Reading substitutions in a nanobody designed against a HicA toxin

The target was a HicA family toxin from a type II toxin-antitoxin system of Alphaproteobacteria. The site combined strands bearing polar and charged side chains, nearby loops, and a partly hydrophobic helical surface.

Target sequence: MPSRVQFLREIRALARARSLFVKVDTKKGKGSHFRVRVGQRVTTIPEKLSPLMTRIIRKQLGLD

Starting nanobody sequence: QVQLQESGGGLVQPGGSLRLSCAASGFTISDYHMSWVRQAPEKGLEWVSTILFFIGETYYKDSVKGRFTVSRDNAKNTLYLQMNSLKPEDAAQYYCARLPYWPGGGTTDGIELRGQGTQVTVSS

Predicted starting complex, target first:
Amino acid sequence: MPSRVQFLREIRALARARSLFVKVDTKKGKGSHFRVRVGQRVTTIPEKLSPLMTRIIRKQLGLD
Amino acid sequence: QVQLQESGGGLVQPGGSLRLSCAASGFTISDYHMSWVRQAPEKGLEWVSTILFFIGETYYKDSVKGRFTVSRDNAKNTLYLQMNSLKPEDAAQYYCARLPYWPGGGTTDGIELRGQGTQVTVSS
């Protein structure tokens, strides 16, 4: 299972290869989730990840 | 084959309540960002609510905040919209929709899948 930090590093690399802007926004509040924007696409990344979740997040951000 | 099927609409008086259901088949609804959108006769689609994949963070159009609650039941693979304190302006055909992506706010653009809808009528 990749850590959230490792997964964000992958997202940044994939976005860089596609010349897409990445913004990560950590918010105070429940869930300890991060909001991530890649280009015009946004999603959230939970603190705990599964292989299925990482695949879905890559698709949601256009990085698959 | 993937499908969405809405139900639970009907006729209510102002101030009344309804719970809409959206049964998903052919895919797991918690894997996707899902929205409720609505359309009054001869109007365009209007965004109502979004629930994000897995974590289930919820977002609402300002005019329905505090009155509507989107939720899902993963065991039944079903999305819900609880509508309280209904107003005449809420009358519309309601659709659940699967989004290919979420732009960080309300949108009716880019819906990749929706059902046939369910009618909500609010009469005085």
């Amino acid at each position: 299972m990749p850590s959230r930090v490792q997964f964000l590093r992958e997202i940044r690399a994939l976005a860089r290869a596609r010349s897409l802007f990445v913004k990560v926004d950590t918010k105070k509040g429940k869930g300890s989730h991060f909001r991530v924007r890649v280009g015009q696409r946004v999603t959230t990344i939970p603190e705990k990840l599964s292989p299925l979740m990482t695949r879905i997040i890559r698709k949601q951000l256009g990085l698959d | 084959q993937v499908q969405l099927q809405e139900s639970g609409g009907g006729l209510v008086q102002p101030g009344g309540s309804l719970r809409l259901s959206c049964a998903a088949s052919g895919f797991t609804i918690s894997d996707y960002h899902m929205s409720w959108v609505r359309q009054a006769p001869e109007k365009g689609l209007e965004w109502v609510s979004t629930i994000l994949f897995f974590i289930g963070e919820t977002y609402y159009k300002d005019s329905v905040k505090g009155r509507f609650t989107v939720s899902r039941d993963n065991a039944k693979n079903t999305l819900y919209l609880q509508m309280n304190s209904l107003k005449p302006e809420d009358a519309a055909q309601y659709y659940c929709a699967r989004l290919p992506y979420w732009p960080g706010g309300g949108t009716t653009d880019g819906i990749e899948l929706r059902g046939q809808g369910t009618q909500v009528t609010v009469s005085s």

All structures and binding changes described here were predicted by a computational model, and none was measured. Residues are numbered sequentially along each chain, without an antibody numbering scheme. Each mutant was made from, and compared with, the best design up to that point, called the parent sequence.

The first mutant carried D31L in CDR1 and P100L in CDR3, two of the nanobody's three binding loops. D31 had rested against target I56, while P100 had only grazed target R41 and Q60. Per the model, the pair probably enhanced recognition, and it was carried forward. L31 still met I56, and L100 brushed target K59 and Q60, although some contacts elsewhere were lost. Leucine plausibly suited the hydrophobic I56 better than a charged aspartate, but neither substitution was tested alone.

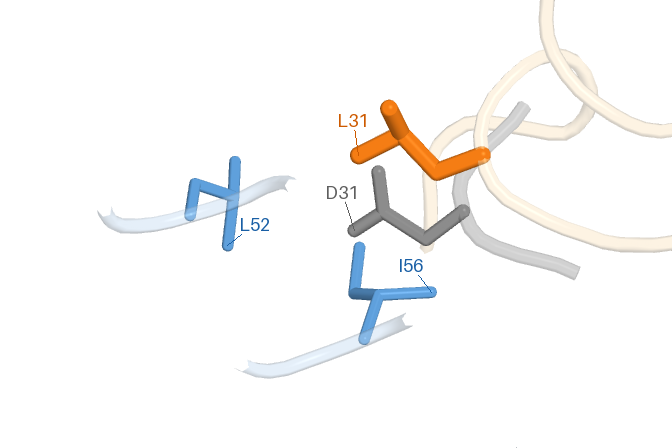
D31L beside target L52 and I56, with the old side chain gray, the new one orange and target residues blue. In every panel, a dashed line is a polar contact in that particular model; only those that persist from model to model count as bonds in the text.

Next came F53Y and E57Y in CDR2. F53 had lain against target I57, and E57 had formed salt bridges with target K27 and R35. With these substitutions, predicted binding got worse. Y53 and Y57 hydrogen-bonded to the target backbone at T44 and K30 respectively, but this may not have repaid the loss of the salt bridges and of a backbone hydrogen bond from binder P103 to target R37.

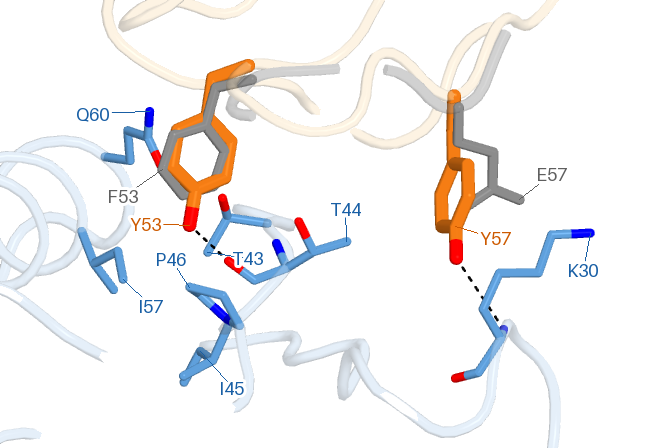
F53Y and E57Y with target K30, T44 and I57.

F53Y was then paired with W102M in CDR3. W102 had touched target R35 and V42 and shared a backbone-to-backbone hydrogen bond with V42. With both swapped in, the nanobody ended up a far weaker predicted binder. The model could not place it reliably, so there were no contacts to explain the drop.

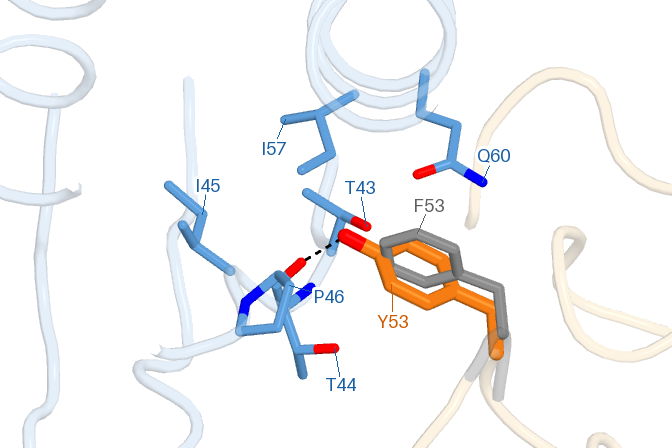
F53Y with target T44, P46, I57 and Q60.

Another mutant combined H33Q in CDR1 with I55R in CDR2. Binder H33 had hydrogen-bonded to target T43 and leaned on target Q60, while I55 had touched the target's own H33. The pair yielded a binder expected to grip less firmly than the parent sequence. Q33 bonded to the backbone of target V42 instead of T43, and R55 stayed against target H33. Either losing the T43 bond or bringing positive charge to a basic surface could have been responsible.

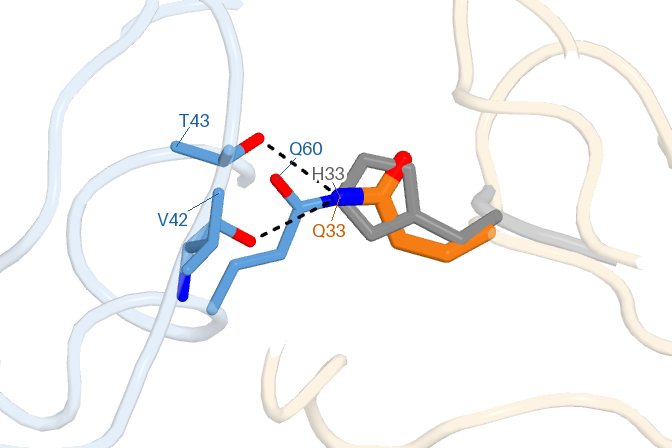
Binder H33Q with target V42, T43 and Q60.

F53Y was also checked by itself, adding a hydroxyl to the ring that had met target I57. In silico, it looked like a downgrade. Y53 lay against target I56 and Q60 instead, suggesting that the polar tip was poorly accommodated where phenylalanine had sat.

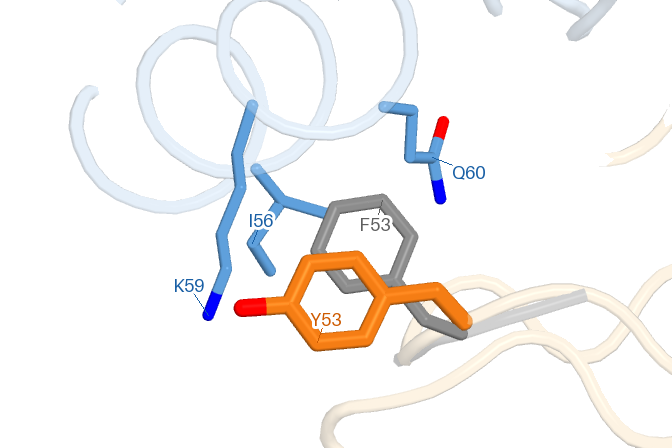
F53Y with target I56, K59 and Q60, the old binder laid onto the new pose.

Y101P and P103L both altered CDR3, where Y101 had rested on target R41 and the P103 backbone had bonded to target R37. The predicted effect was much weaker binding. No dependable complex emerged, so the cause remained open, though proline at 101 would both remove an aromatic ring and constrain the backbone beside W102.

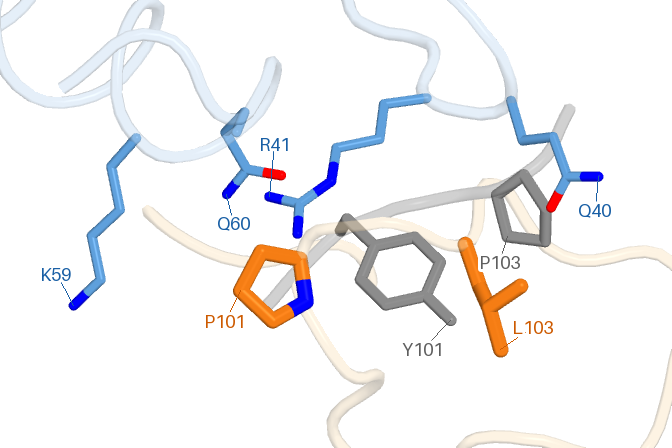
Y101P and P103L with target Q40, R41, K59 and Q60.

G104P replaced a CDR3 glycine that had scarcely reached target R37 and V42. Per the model, it probably enhanced recognition greatly, and this mutant became the parent sequence. P104 settled against V42. Binder I55 gained contact with target P46 and E57 a hydrogen bond to target H33, while P103 lost its bond to R37. Proline likely supplied hydrophobic surface and stiffened the loop in a useful shape.

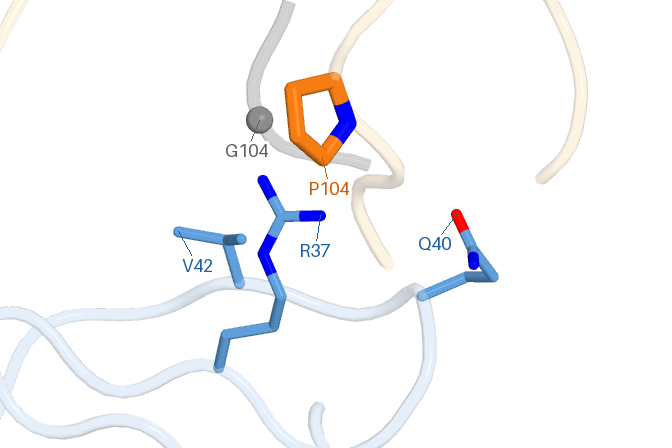
G104P with target R37, Q40 and V42.

L100P and Y101G followed in the same loop. In the new parent sequence, L100 had touched target K59 and Y101 target R41. Here, modelled binding got much worse, and the binder's placement was too uncertain to read contacts. Removing the tyrosine or changing the loop's flexibility might each have contributed.

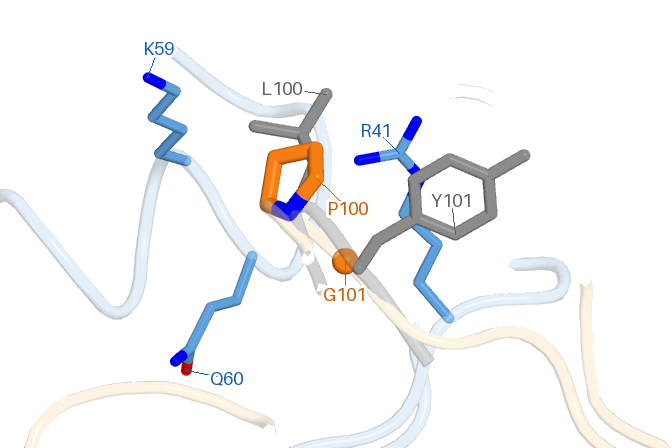
L100P and Y101G with target R41, K59 and Q60.

F53A and W102F reduced two aromatic side chains. F53 had covered target I56, I57 and Q60, and W102 had held target V42 through both packing and a backbone bond. With both swapped in, the nanobody was predicted to bind about as well as the parent sequence, which was retained. F102 kept only the backbone bond, and the A53 backbone bonded to target T44. Binder L31 and F54 gained helix contacts while binder H33 and E57 lost hydrogen bonds, so gains and losses may have cancelled.

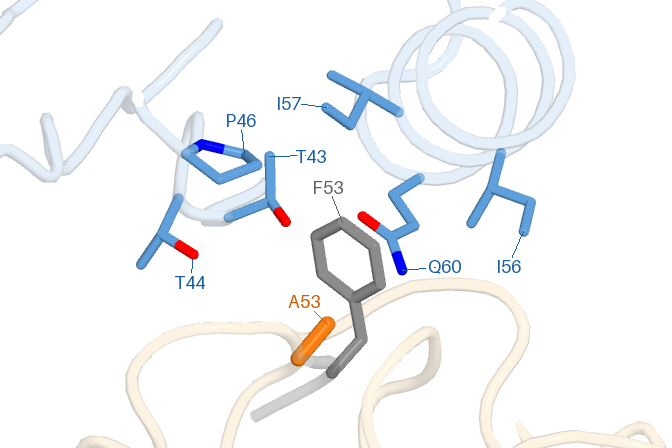
F53A with target T44, I56, I57 and Q60.

I55S put a small polar residue in CDR2, where isoleucine had lain against target H33 and P46. It yielded a binder computed to grip less firmly. S55 touched target H33 and T44, and binder F53 picked up target T44 and P46, but E57 lost its hydrogen bond to target H33. In this setting, serine apparently could not make up for isoleucine's hydrophobic packing.

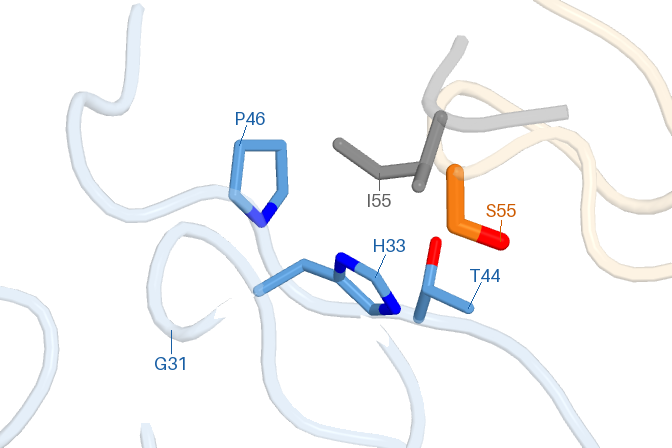
I55S with target H33, T44 and P46.

W102F was then checked alone, at the position paired with target V42. In silico, it looked like a large downgrade. F102 kept both the backbone bond and the packing, and contacts even appeared elsewhere, so the contacts did not explain the result. Since the same substitution had been tolerated alongside F53A, the alanine seemed to have offset a substantial cost.

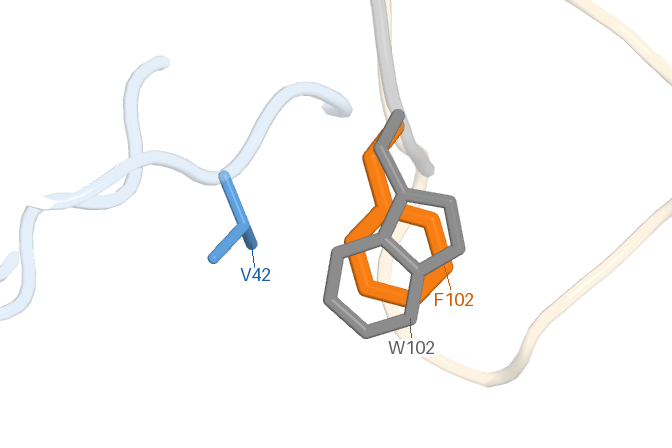
W102F with target V42.

E57F and Y59E moved a negative charge along CDR2. E57 had formed a salt bridge with target K27 and a hydrogen bond with target H33, and Y59 had bonded to target R35. The expected effect was far weaker binding. E59 made a salt bridge with R35 and F57 rested on target G29 and K30, while I55 lost target P46. The new charge pair apparently could not replace the original polar network.

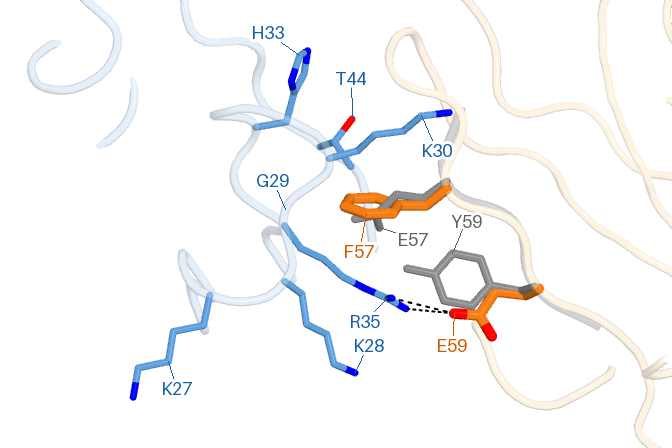
E57F and Y59E with target K27, K30, H33 and R35.

E57Y and Y101V changed that same glutamate along with the tyrosine against target R41. Per the model, they probably impaired recognition severely. There was no trustworthy arrangement to inspect. Every mutant that replaced Y101 had ended this way, hinting that its ring mattered, although each carried a second substitution.

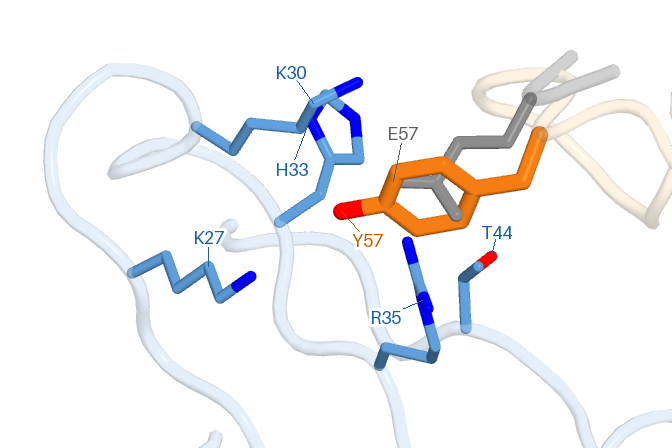
E57Y with target K27, K30, H33 and R35.

F53A and I55S were next combined in CDR2. F53 had contacted target I56, I57 and Q60, and I55 target H33 and P46. For this pair, predicted binding got better, and both substitutions entered the parent sequence. A53 and S55 each made a backbone hydrogen bond to target T44. Binder L31 gained packing with target L52 and M53 and a backbone bond to target Q60, though E57 lost its bond to target H33. Because I55S alone had been unfavorable, removing the bulky ring probably let the loop sit differently against the strand. A substitution has to be judged with its neighbors.

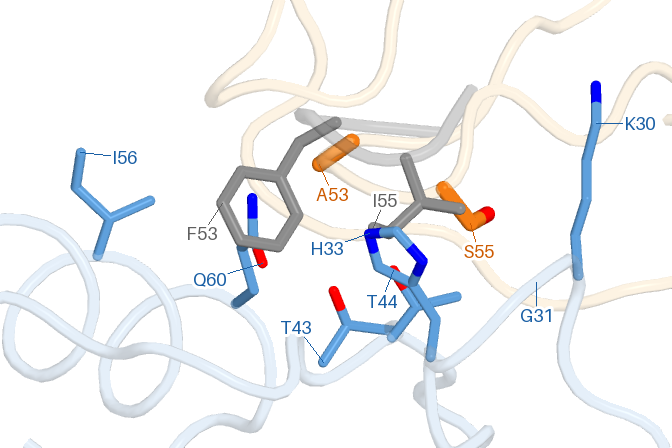
F53A and I55S with target H33, T44, I56 and Q60.

L52D and S55Y came next in that loop. Binder L52 had only skimmed target T44, whereas S55 had bonded to it and touched target H33. With these swapped in, the nanobody ended up a much weaker binder in the model. D52 stayed marginal, while Y55 hydrogen-bonded to target R4 and the target backbone at S32, F34 and I45. However, binder H33 lost its packing with target Q60, and W102 with target V42. The tyrosine may have displaced the binder, or the aspartate may have been shielded from water without a partner. Added hydrogen bonds did not guarantee a better prediction.

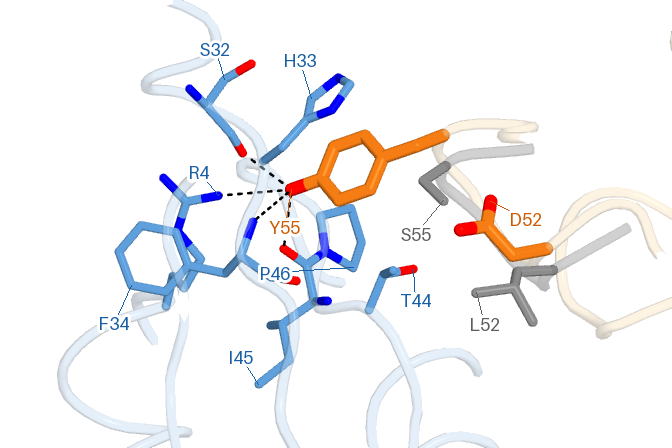
Binder S55Y and L52D with target R4, S32, H33, F34, T44 and I45.

L100F and P104I enlarged two CDR3 residues. L100 had lightly brushed target K59 and Q60, and P104 had sat against target V42. They yielded a binder predicted to hold less firmly. F100 remained peripheral, while I104 touched target R37 and V42 and paired its backbone with target Q40. Losing proline's rigidity may have outweighed those additions, though the phenylalanine could also have contributed.

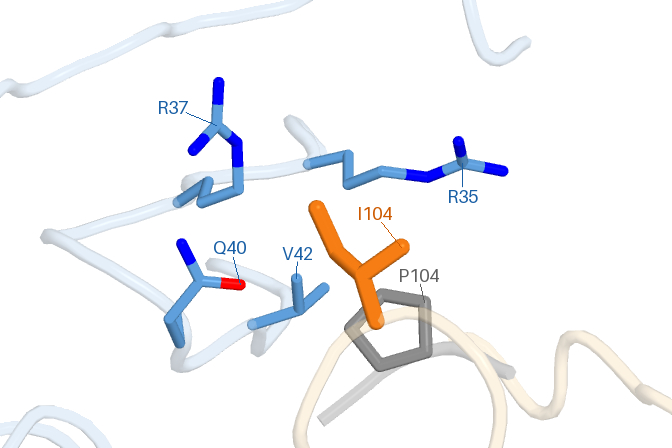
P104I with target R37, Q40 and V42.

F54M replaced the CDR2 ring nestled among target P46, M53 and I57. Checked in silico, it looked like a downgrade. Methionine reached the same residues, so the contacts offered no clear explanation. A flat, rigid ring may simply have filled this hydrophobic patch better than a flexible chain.

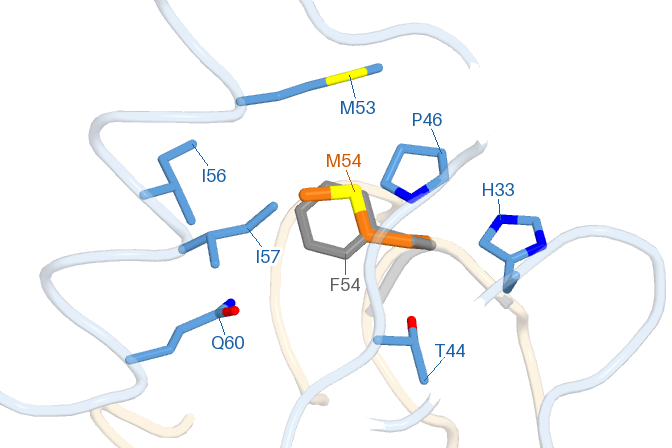
F54M with target P46, M53 and I57.

F54Q and E57Q placed amides at that same ring position and at the glutamate, which by now lay against target K30. The computed effect was far weaker binding. Q54 touched target T44 and P46 but lost target M53 and I57, and Q57 hardly reached K30. A polar group probably suited the hydrophobic patch poorly, and neutralizing E57 may have reduced attraction to the lysine-rich target loop.

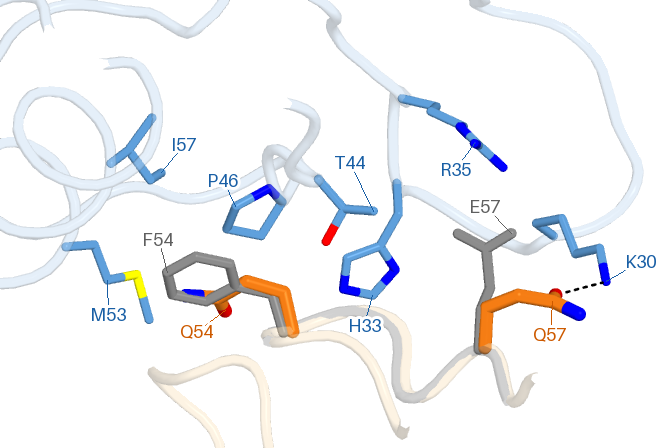
F54Q and E57Q with target K30, T44, P46, M53 and I57.

The best design overall carried D31L, F53A, I55S, P100L and G104P. It was predicted to bind far better than the start, with a confidently modelled interface.

Final sequence: QVQLQESGGGLVQPGGSLRLSCAASGFTISLYHMSWVRQAPEKGLEWVSTILAFSGETYYKDSVKGRFTVSRDNAKNTLYLQMNSLKPEDAAQYYCARLLYWPPGGTTDGIELRGQGTQVTVSS

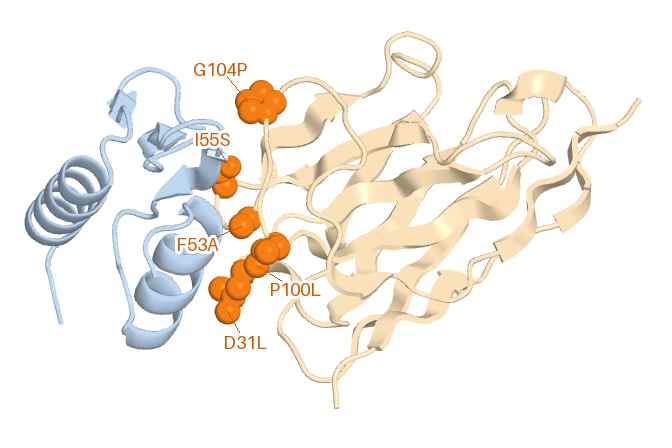
The whole final complex, with the target pale blue, the binder pale orange and side chains that differ from the start as orange spheres.

Taken together, the predictions favored a binder that hydrogen-bonded along the target's strands while covering its hydrophobic helical surface. In CDR3, that meant tryptophan at 102 and a rigid proline at 104 against target V42, and probably tyrosine at 101 against target R41. Toward the helix, they favored an aromatic F54 on target P46, M53 and I57, with a hydrophobic L31 on target L52, M53 and I56, although the benefit of L31 was never separated from that of L100. Small residues at 53 and 55, taken together, suited backbone bonding to target T44. On the less direct evidence of paired substitutions, the model also preferred keeping binder H33 by target T43, an acidic E57 by the target's lysine-rich loop, and Y59 by target R35.

The predictions disfavored tyrosine at 53, methionine at 54, a smaller ring at 102, and serine at 55 while F53 remained. They also went against combinations that put arginine or tyrosine at 55, removed the charge at 57, or replaced Y101.